The target was the heterocyst frequency control protein PatD, from Cyanophyceae.

Target sequence: MDQILAVSNDTELALKSKAMALQQFFREQILSLQLDELAPAVQHWVQSYHVEIDKQLRLLAMDIMFLQAARQSVTAEQRRQQIRDRLTTLQRYCDGLLGE

Starting binder: SPTIKKYLLNVKLLKDMFFERATIRPLGAQYAKLRKLQAALRKAPPGSKKAKKLKKQIAAVKAKIRDLYRQQAVGQARKAGVERELARLQ

Predicted structure:
């Protein structure tokens, strides 16, 4: 019982650091790559996804701040749902870049 | 091109990282629900209709937790595959 609950609690406690790691990975491993060999229209198309992914990652960090500040279980659950929905949207944007 | 291939693999890895986070969040909610249901069951009269209903709800939550762990395991295997492909580009 307590070990299962401890795994769940550790996951929530690590939320902030993992969200920072997502932003860092995006900047360092995706935005850093020069795609000059792609046609300019394709580069512009890719950049539009990058702008939107960056926006969603910033909003994700805010969602986590609001979750950590929540004092009521209803508010906390609403923030958890927002985080799930945003992660789903981010996956969809990645699929767009992958041509899926 | 090696750069485009690396880019696409990094996008795949980022997607898998988002998936991983998405499955972890529902697990936390289900464990919190499980704790509340188990506490309520401890207070319910044994054999009552309330106790029987709570036992059914607990079983459903436990089934959802098993399903989420299965989804997480699938995601982790996929992520490891992408990491192996990235290592080959190094």
């Amino acid at each position: 019982m307590d070990q299962i609950l401890a795994v769940s609690n550790d996951t929530e406690l690590a939320l902030k650091s993992k969200a920072m790691a997502l932003q860092q990975f995006f900047r360092e491993q995706i935005l850093s790559l020069q795609l000059d060999e792609l046609a300019p229209a394709v580069q512009h198309w890719v950049q539009s996804y990058h702008v939107e992914i960056d926006k969603q990652l910033r909003l994700l960090a805010m969602d986590i701040m609001f979750l950590q500040a929540a004092r009521q279980s209803v508010t906390a659950e609403q923030r958890r749902q927002q985080i799930r929905d945003r992660l789903t949207t981010l996956q969809r944007y990645c699929d767009g870049l992958l041509g899926e | 091109s090696p750069t485009i291939k690396k880019y696409l693999l990094n996008v795949k890895l980022l997607k898998d990282m988002f998936f991983e986070r998405a499955t972890i969040r529902p697990l936390g909610a289900q464990y919190a629900k499980l704790r509340k249901l188990q506490a309520a069951l401890r207070k319910a009269p044994p054999g009552s209709k309330k106790a029987k209903k709570l036992k059914k709800q607990i079983a459903a939550v436990k089934a959802k937790i098993r399903d989420l762990y299965r989804q997480q395991a699938v995601g982790q295997a996929r992520k490891a595959g992408v990491e192996r492909e990235l290592a080959r580009l190094q």

All structures and effects described here were computed rather than measured, with each outcome resting on an assessment of the predicted interface.

With Leu13Arg in place, the binder was predicted to underperform the starting design, which served as the initial reference. Position 13 lay on the binder's first helix, where leucine rested against the target's Phe25. Arginine still reached that ring, but it put a charged group beside a hydrophobic surface, probably a poorer match. Farther along the helix, the binder's Arg25 also stopped packing against the target's Arg80. The mutation was dropped.

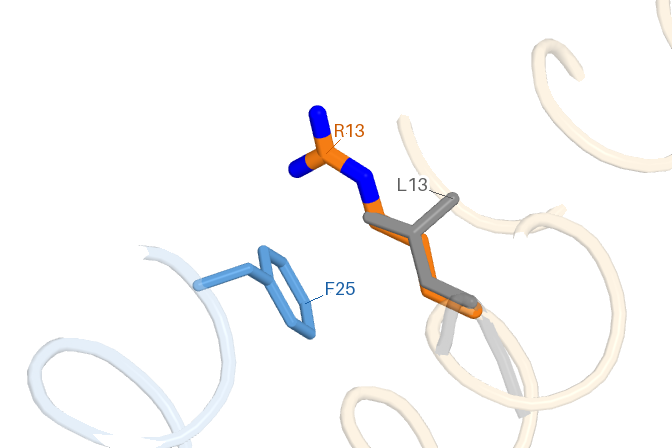
Leu13Arg beside the target's Phe25, with the old side chain in gray, the new one in orange and the target residue in blue. Only one of the repeated predictions is pictured each time, with dashes for its possible hydrogen bonds; some don't hold up in repeat predictions, and the text doesn't count them.

Under Tyr31Arg, predicted affinity for the target held steady. This position sat farther down the same helix, and neither tyrosine nor arginine made a consistent contact with PatD, which may explain why trading an aromatic ring for a positive charge mattered so little. The binder's Arg25 again lost its packing against the target's Arg80, so that loss alone seemed an unlikely cause of the Leu13Arg result. The starting design remained the reference.

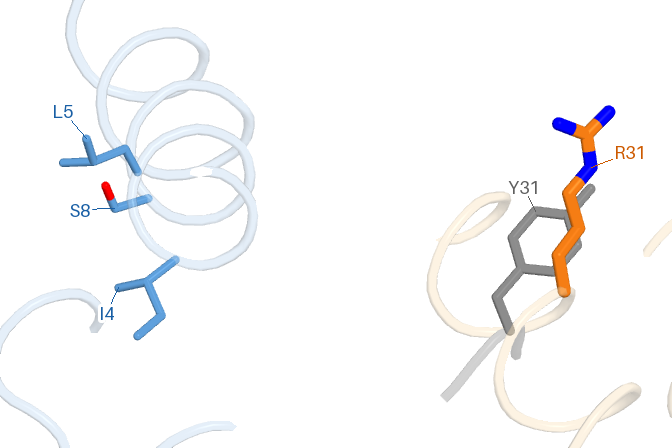
Tyr31Arg, shown with the target's Ile4, Leu5 and Ser8.

The Arg21Ala variant's computed affinity for the target increased sharply. The binder's Arg21 had lain against the target's Lys18 and Leu87, which placed its positive charge close to that of the lysine. Alanine touched both residues without bringing a charge. Nearby, the binder's Glu20 formed a salt bridge with Lys18, and its Ile24 settled against the target's Ala14 and Leu15. Removing the long arginine probably relieved repulsion and also made room for this stretch of helix to fit more closely. This variant became the reference.

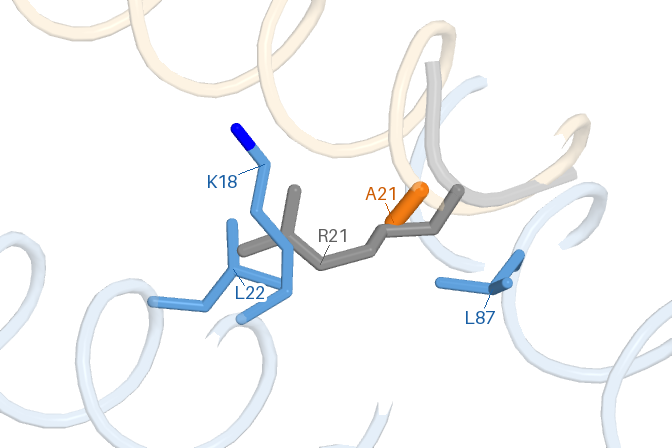
Arg21Ala among the target's Lys18, Leu22 and Leu87.

Ile24Glu was compared with the new reference, and its predicted binding was judged worse. Isoleucine had covered a patch formed by the target's Ala14, Leu15 and Lys18. Glutamate gave up that packing for a salt bridge with Lys18, and the binder's Lys79 no longer sat close to that same lysine. Both electrostatic changes looked helpful, but apparently they could not repay the loss of hydrophobic contact. A salt bridge at a protein surface often earns little, because both charges already interact well with water. Ile24 stayed.

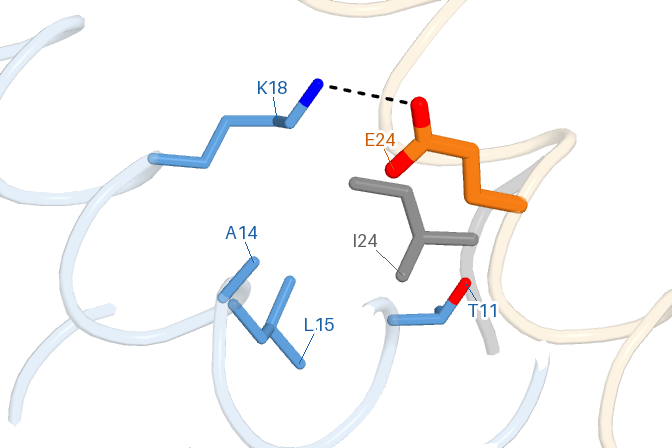
Ile24Glu with the target's Thr11, Ala14, Leu15 and Lys18.

With Lys12Arg in place, the binder matched the reference in modelled binding. Lysine had leaned on the target's Leu98, and arginine kept that contact while adding a salt bridge to Glu100. That glutamate was the very end of the target chain as modelled, where an ion pair may be too mobile and exposed to contribute much. The mutation was not carried forward.

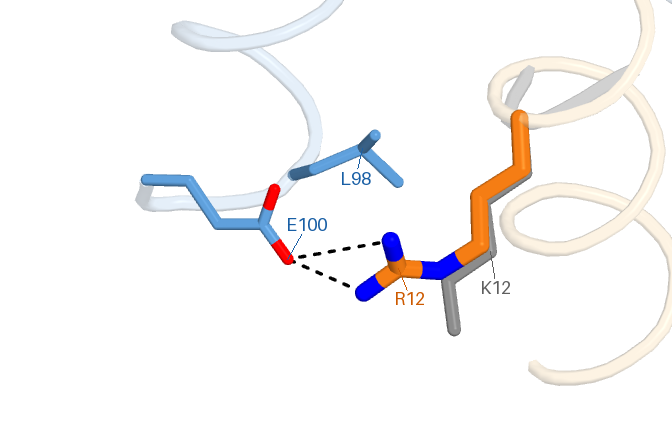
Lys12Arg next to the target's Leu98 and Glu100.

Under Leu13Ile, predicted affinity went up. Both isomers packed against the target's Phe25, so the position kept its partner and its hydrophobic character. One turn along the helix, the binder's Met17 gained contact with the target's Ala21, and elsewhere the binder's Lys79 was no longer near the like charge of the target's Lys18. Isoleucine branches closer to the backbone and may have seated the helix a little differently, though the contacts did not establish a cause. Leu13Ile joined Arg21Ala in the reference.

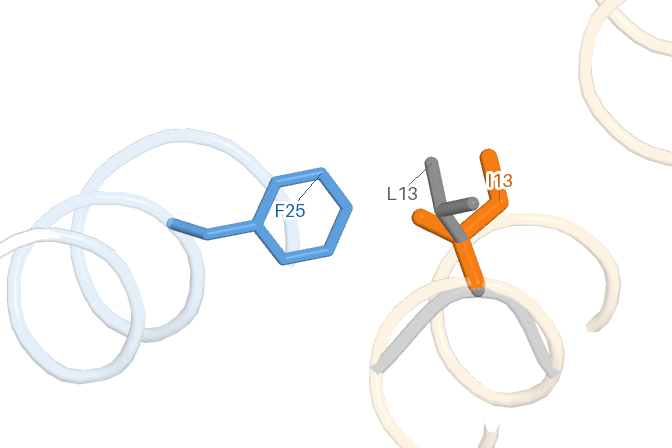
Leu13Ile alongside the target's Phe25.

The Tyr7Phe variant's expected affinity was maintained. Near the start of the helix, the binder's Tyr7 had nestled among the target's Ile30, Leu33, Leu35 and His50, with a hydrogen bond to the histidine. Phenylalanine, lacking the hydroxyl, lost His50 but kept the others and reached Val46 and Leu97. The binder's Asn10 also picked up the target's Ile30, while its Arg25 lost the target's Ile83. New hydrophobic contact plausibly offset the missing hydrogen bond. The reference kept its tyrosine.

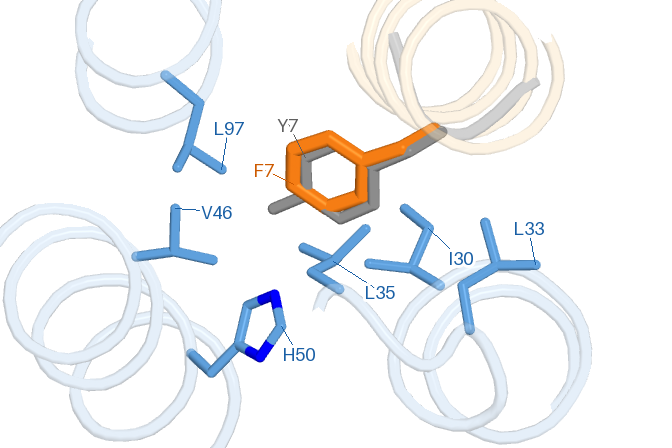
Tyr7Phe surrounded by the target's Ile30, Leu33, Leu35, Val46, His50 and Leu97.

Set against the reference, Ile13Asn was predicted to bind far worse. Asparagine still touched the target's Phe25, but its short polar amide was probably a poor replacement for a hydrocarbon surface against that ring. The binder's Arg25 also lost a salt bridge to the target's Glu12 and its contact with Ile83. Taken together, the variants at position 13 suggested a preference for hydrophobic side chains, with isoleucine ahead of leucine and both arginine and asparagine costly. Simply reaching Phe25 was not enough, and Ile13 was retained.

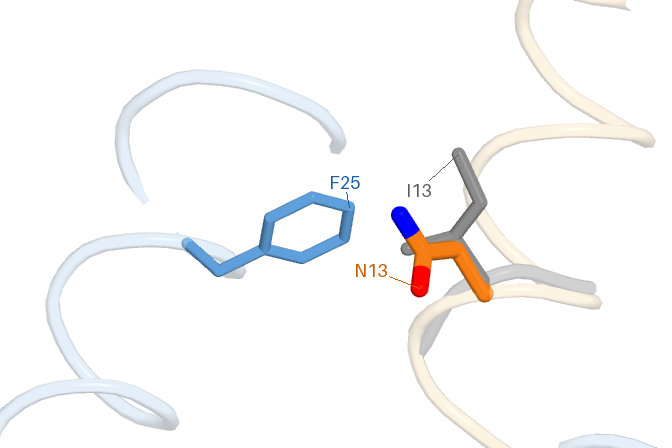
Ile13Asn facing the target's Phe25.

With Arg25Gln in place, the binder was predicted to perform on a par with the reference. Arginine had stretched across the target's Thr11, Leu15, Arg80 and Ile83 and formed a salt bridge with Glu12, at the price of holding its charge near Arg80. Glutamine kept only Leu15 and Arg80, while the binder's Ile24 gained contact with Thr11. Losing the repulsion may have roughly balanced losing the salt bridge and some packing. The reference was unchanged.

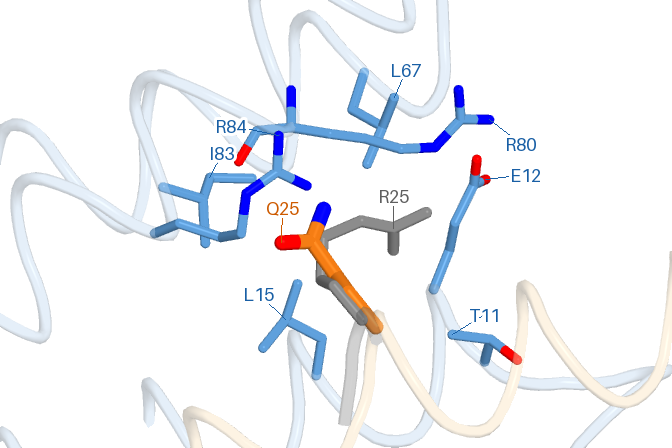
Arg25Gln with the target's Thr11, Glu12, Leu15, Leu67, Arg80, Ile83 and Arg84.

Under Ile24Tyr, computed affinity went down steeply. Tyrosine kept the isoleucine's contacts with the target's Ala14, Leu15 and Lys18 and added Thr11. Elsewhere, the binder's Tyr31 reached the target's Val7, and its Arg25 lost the target's Ile83. These contacts did not explain so large a drop. One possibility is that the bulky ring and its polar hydroxyl fitted poorly against a helical surface suited to a compact aliphatic group, a preference that would also account for Ile24Glu. Isoleucine again stayed.

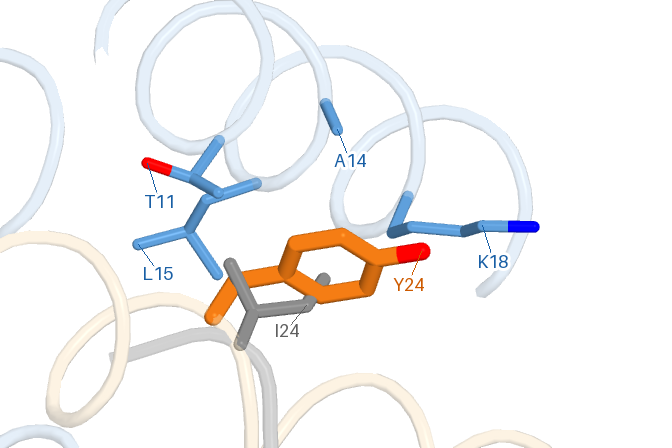
Ile24Tyr beside the target's Thr11, Ala14, Leu15 and Lys18.

The Ile4Glu variant's predicted affinity was essentially unchanged. The binder's Ile4 had rested on Glu37 and Leu38 in a target loop. Glutamate lost that packing and put a negative charge near Glu37. The binder's Phe19 and Arg25 also lost contact with the target's Gln91 and Ile83, respectively. All of this looked unfavorable, so the contacts did not account for the tolerance, although this tip of the helix may simply have contributed little. The mutation was set aside.

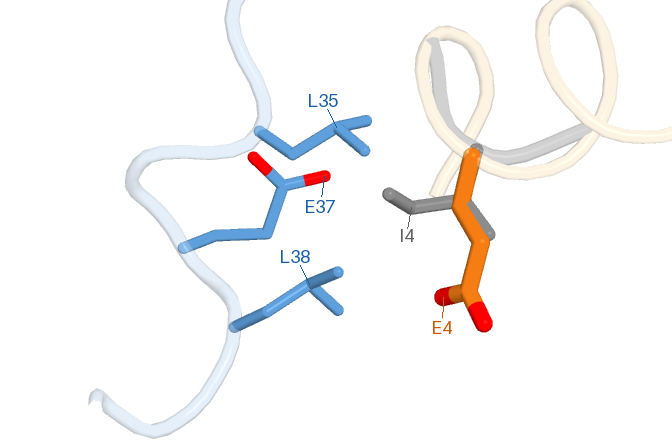
The binder's Ile4Glu near the target's Leu35, Glu37 and Leu38.

Ala22Asp was weighed against the reference, and its modelled binding was judged equivalent. Aspartate preserved the alanine's contact with the target's Leu87, which the binder's Phe18 now touched as well. The binder's Arg25 left the target's Glu12 and Leu15 and came up against the positively charged Arg84, while the binder's Phe19 lost the target's Gln91. These gains and losses appeared to cancel, and alanine remained in the reference.

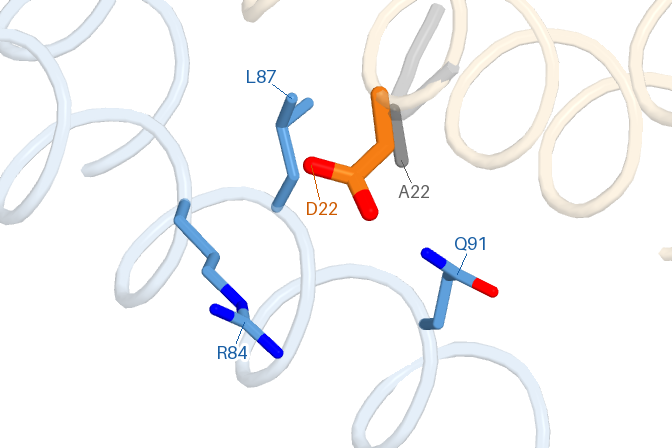
Ala22Asp with the target's Arg84, Leu87 and Gln91.

With Ile4Tyr in place, the binder was expected to match the reference. Tyrosine kept the contact with the target's Leu38 but not with Glu37, and far along the helix the binder's Tyr31 met the target's Val7. Aliphatic, acidic and aromatic side chains had now given similar results at binder position 4, supporting the idea that little depended on it. Ile4 was kept.

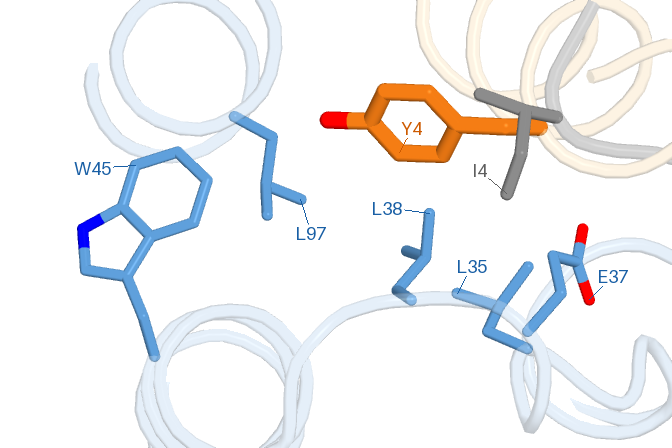
The binder's Ile4Tyr with the target's Leu35, Glu37, Leu38, Trp45 and Leu97.

Under Pro26Asp, predicted affinity for the target rose. Proline had only grazed the target's Arg84, whereas aspartate formed a salt bridge with it. The neighboring binder residue, Arg25, gained a hydrogen bond to the backbone of the target's Arg80 and lost its salt bridge to Glu12. The binder's Phe18 and Ile24 picked up the target's Leu87 and Thr11, respectively, while its Lys15 and Phe19 let go of the target's Gln91.

The new charge pair was a likely contributor, and unlike the one made by Ile24Glu, it displaced almost no packing at its own position. Removing proline may also have helped, since proline cannot donate the backbone hydrogen bond that a regular helix needs. This variant did not separate the two effects. Pro26Asp was added to the reference.

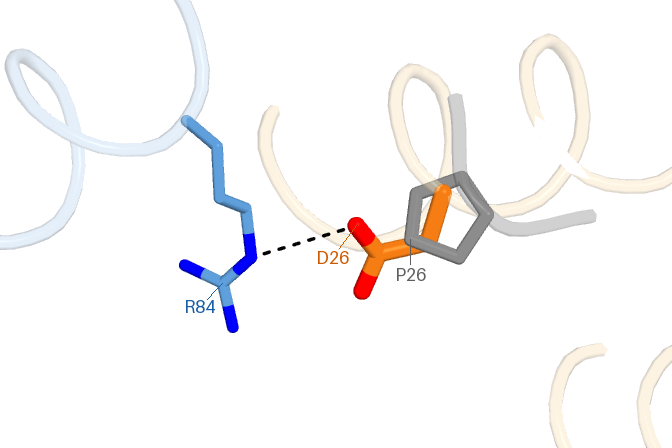
Pro26Asp opposite the target's Arg84.

The Thr3Ser variant's computed affinity stayed level. At the beginning of the helix, threonine had only brushed the target loop at Leu33, Gln34, Leu35 and Glu37. Serine, smaller by a methyl group, remained in faint contact with Leu35 and Glu37, and the binder's Tyr31 gained contact with the target's Ile4. There was probably little to lose at such a lightly engaged position. Threonine stayed in the reference.

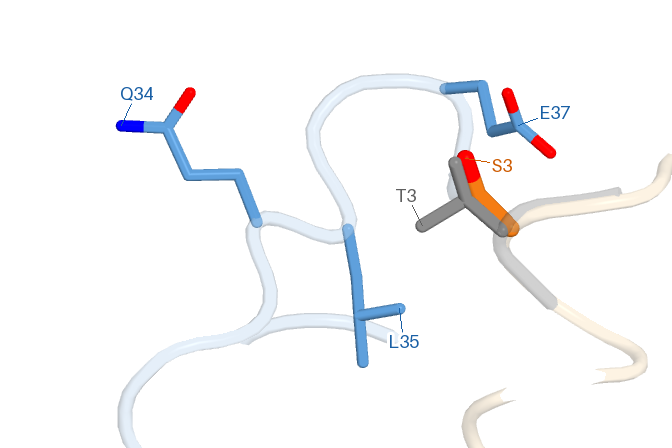
Thr3Ser by the target's Gln34, Leu35 and Glu37.

When Met17Phe was compared with the reference, its predicted binding came out about the same. Methionine had packed against the target's Ala21, Leu22 and Phe25, and phenylalanine held those contacts while extending to Lys18. The binder's Asn10 gained the target's Ile30, and its Lys15 lost packing against the target's Asp95. Either large hydrophobic side chain seemed able to cover this patch, and methionine was retained.

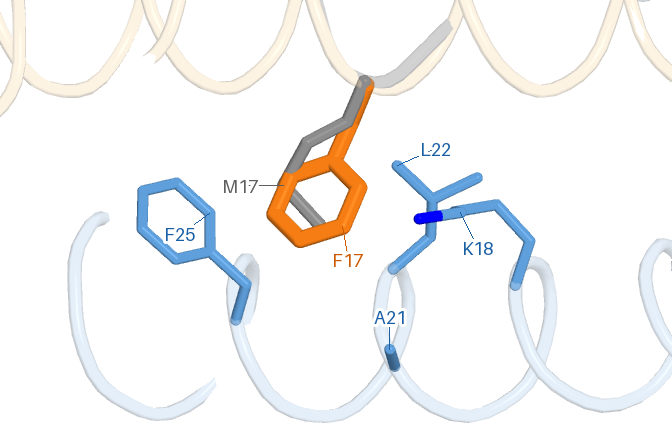
Met17Phe against the target's Lys18, Ala21, Leu22 and Phe25.

The best design overall carried Leu13Ile/Arg21Ala/Pro26Asp. It was predicted to bind far better than the starting binder, and its interface was modelled with confidence.

Final binder: SPTIKKYLLNVKILKDMFFEAATIRDLGAQYAKLRKLQAALRKAPPGSKKAKKLKKQIAAVKAKIRDLYRQQAVGQARKAGVERELARLQ

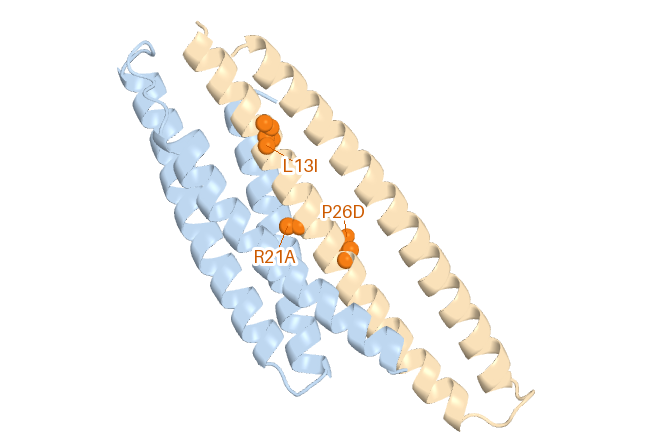
The whole final complex, with the target in pale blue, the binder in pale orange and the side chains that differ from the start as orange spheres.

For PatD, the predictions favored a long helix with a hydrophobic face. At its center, the binder's Val11, Leu14, Met17 and Phe18 met a target surface that included Leu22, Phe25, Leu87, Leu90, Cys94 and Leu98, although of these binder positions only 17 was varied. The clearest preferences were for isoleucine at 13 against the target's Phe25, small, uncharged alanine at 21 near the target's Lys18 and Leu87, and compact, aliphatic isoleucine at 24 over the target's Ala14 and Leu15. Around this face, the favored design paired opposite charges, with the binder's Asp26, Glu20 and Lys15 meeting the target's Arg84, Lys18 and Asp95, respectively.

The predictions argued against a polar or charged residue at binder position 13, a long positive side chain at 21, an acid or bulky aromatic at 24, and keeping proline at 26. Positions 3, 4, 7, 12, 17, 22, 25 and 31 tolerated the substitutions tried without benefiting from them. Extra contacts alone were a poor guide to predicted affinity, which was highest when charges complemented the target and the hydrophobic packing stayed intact.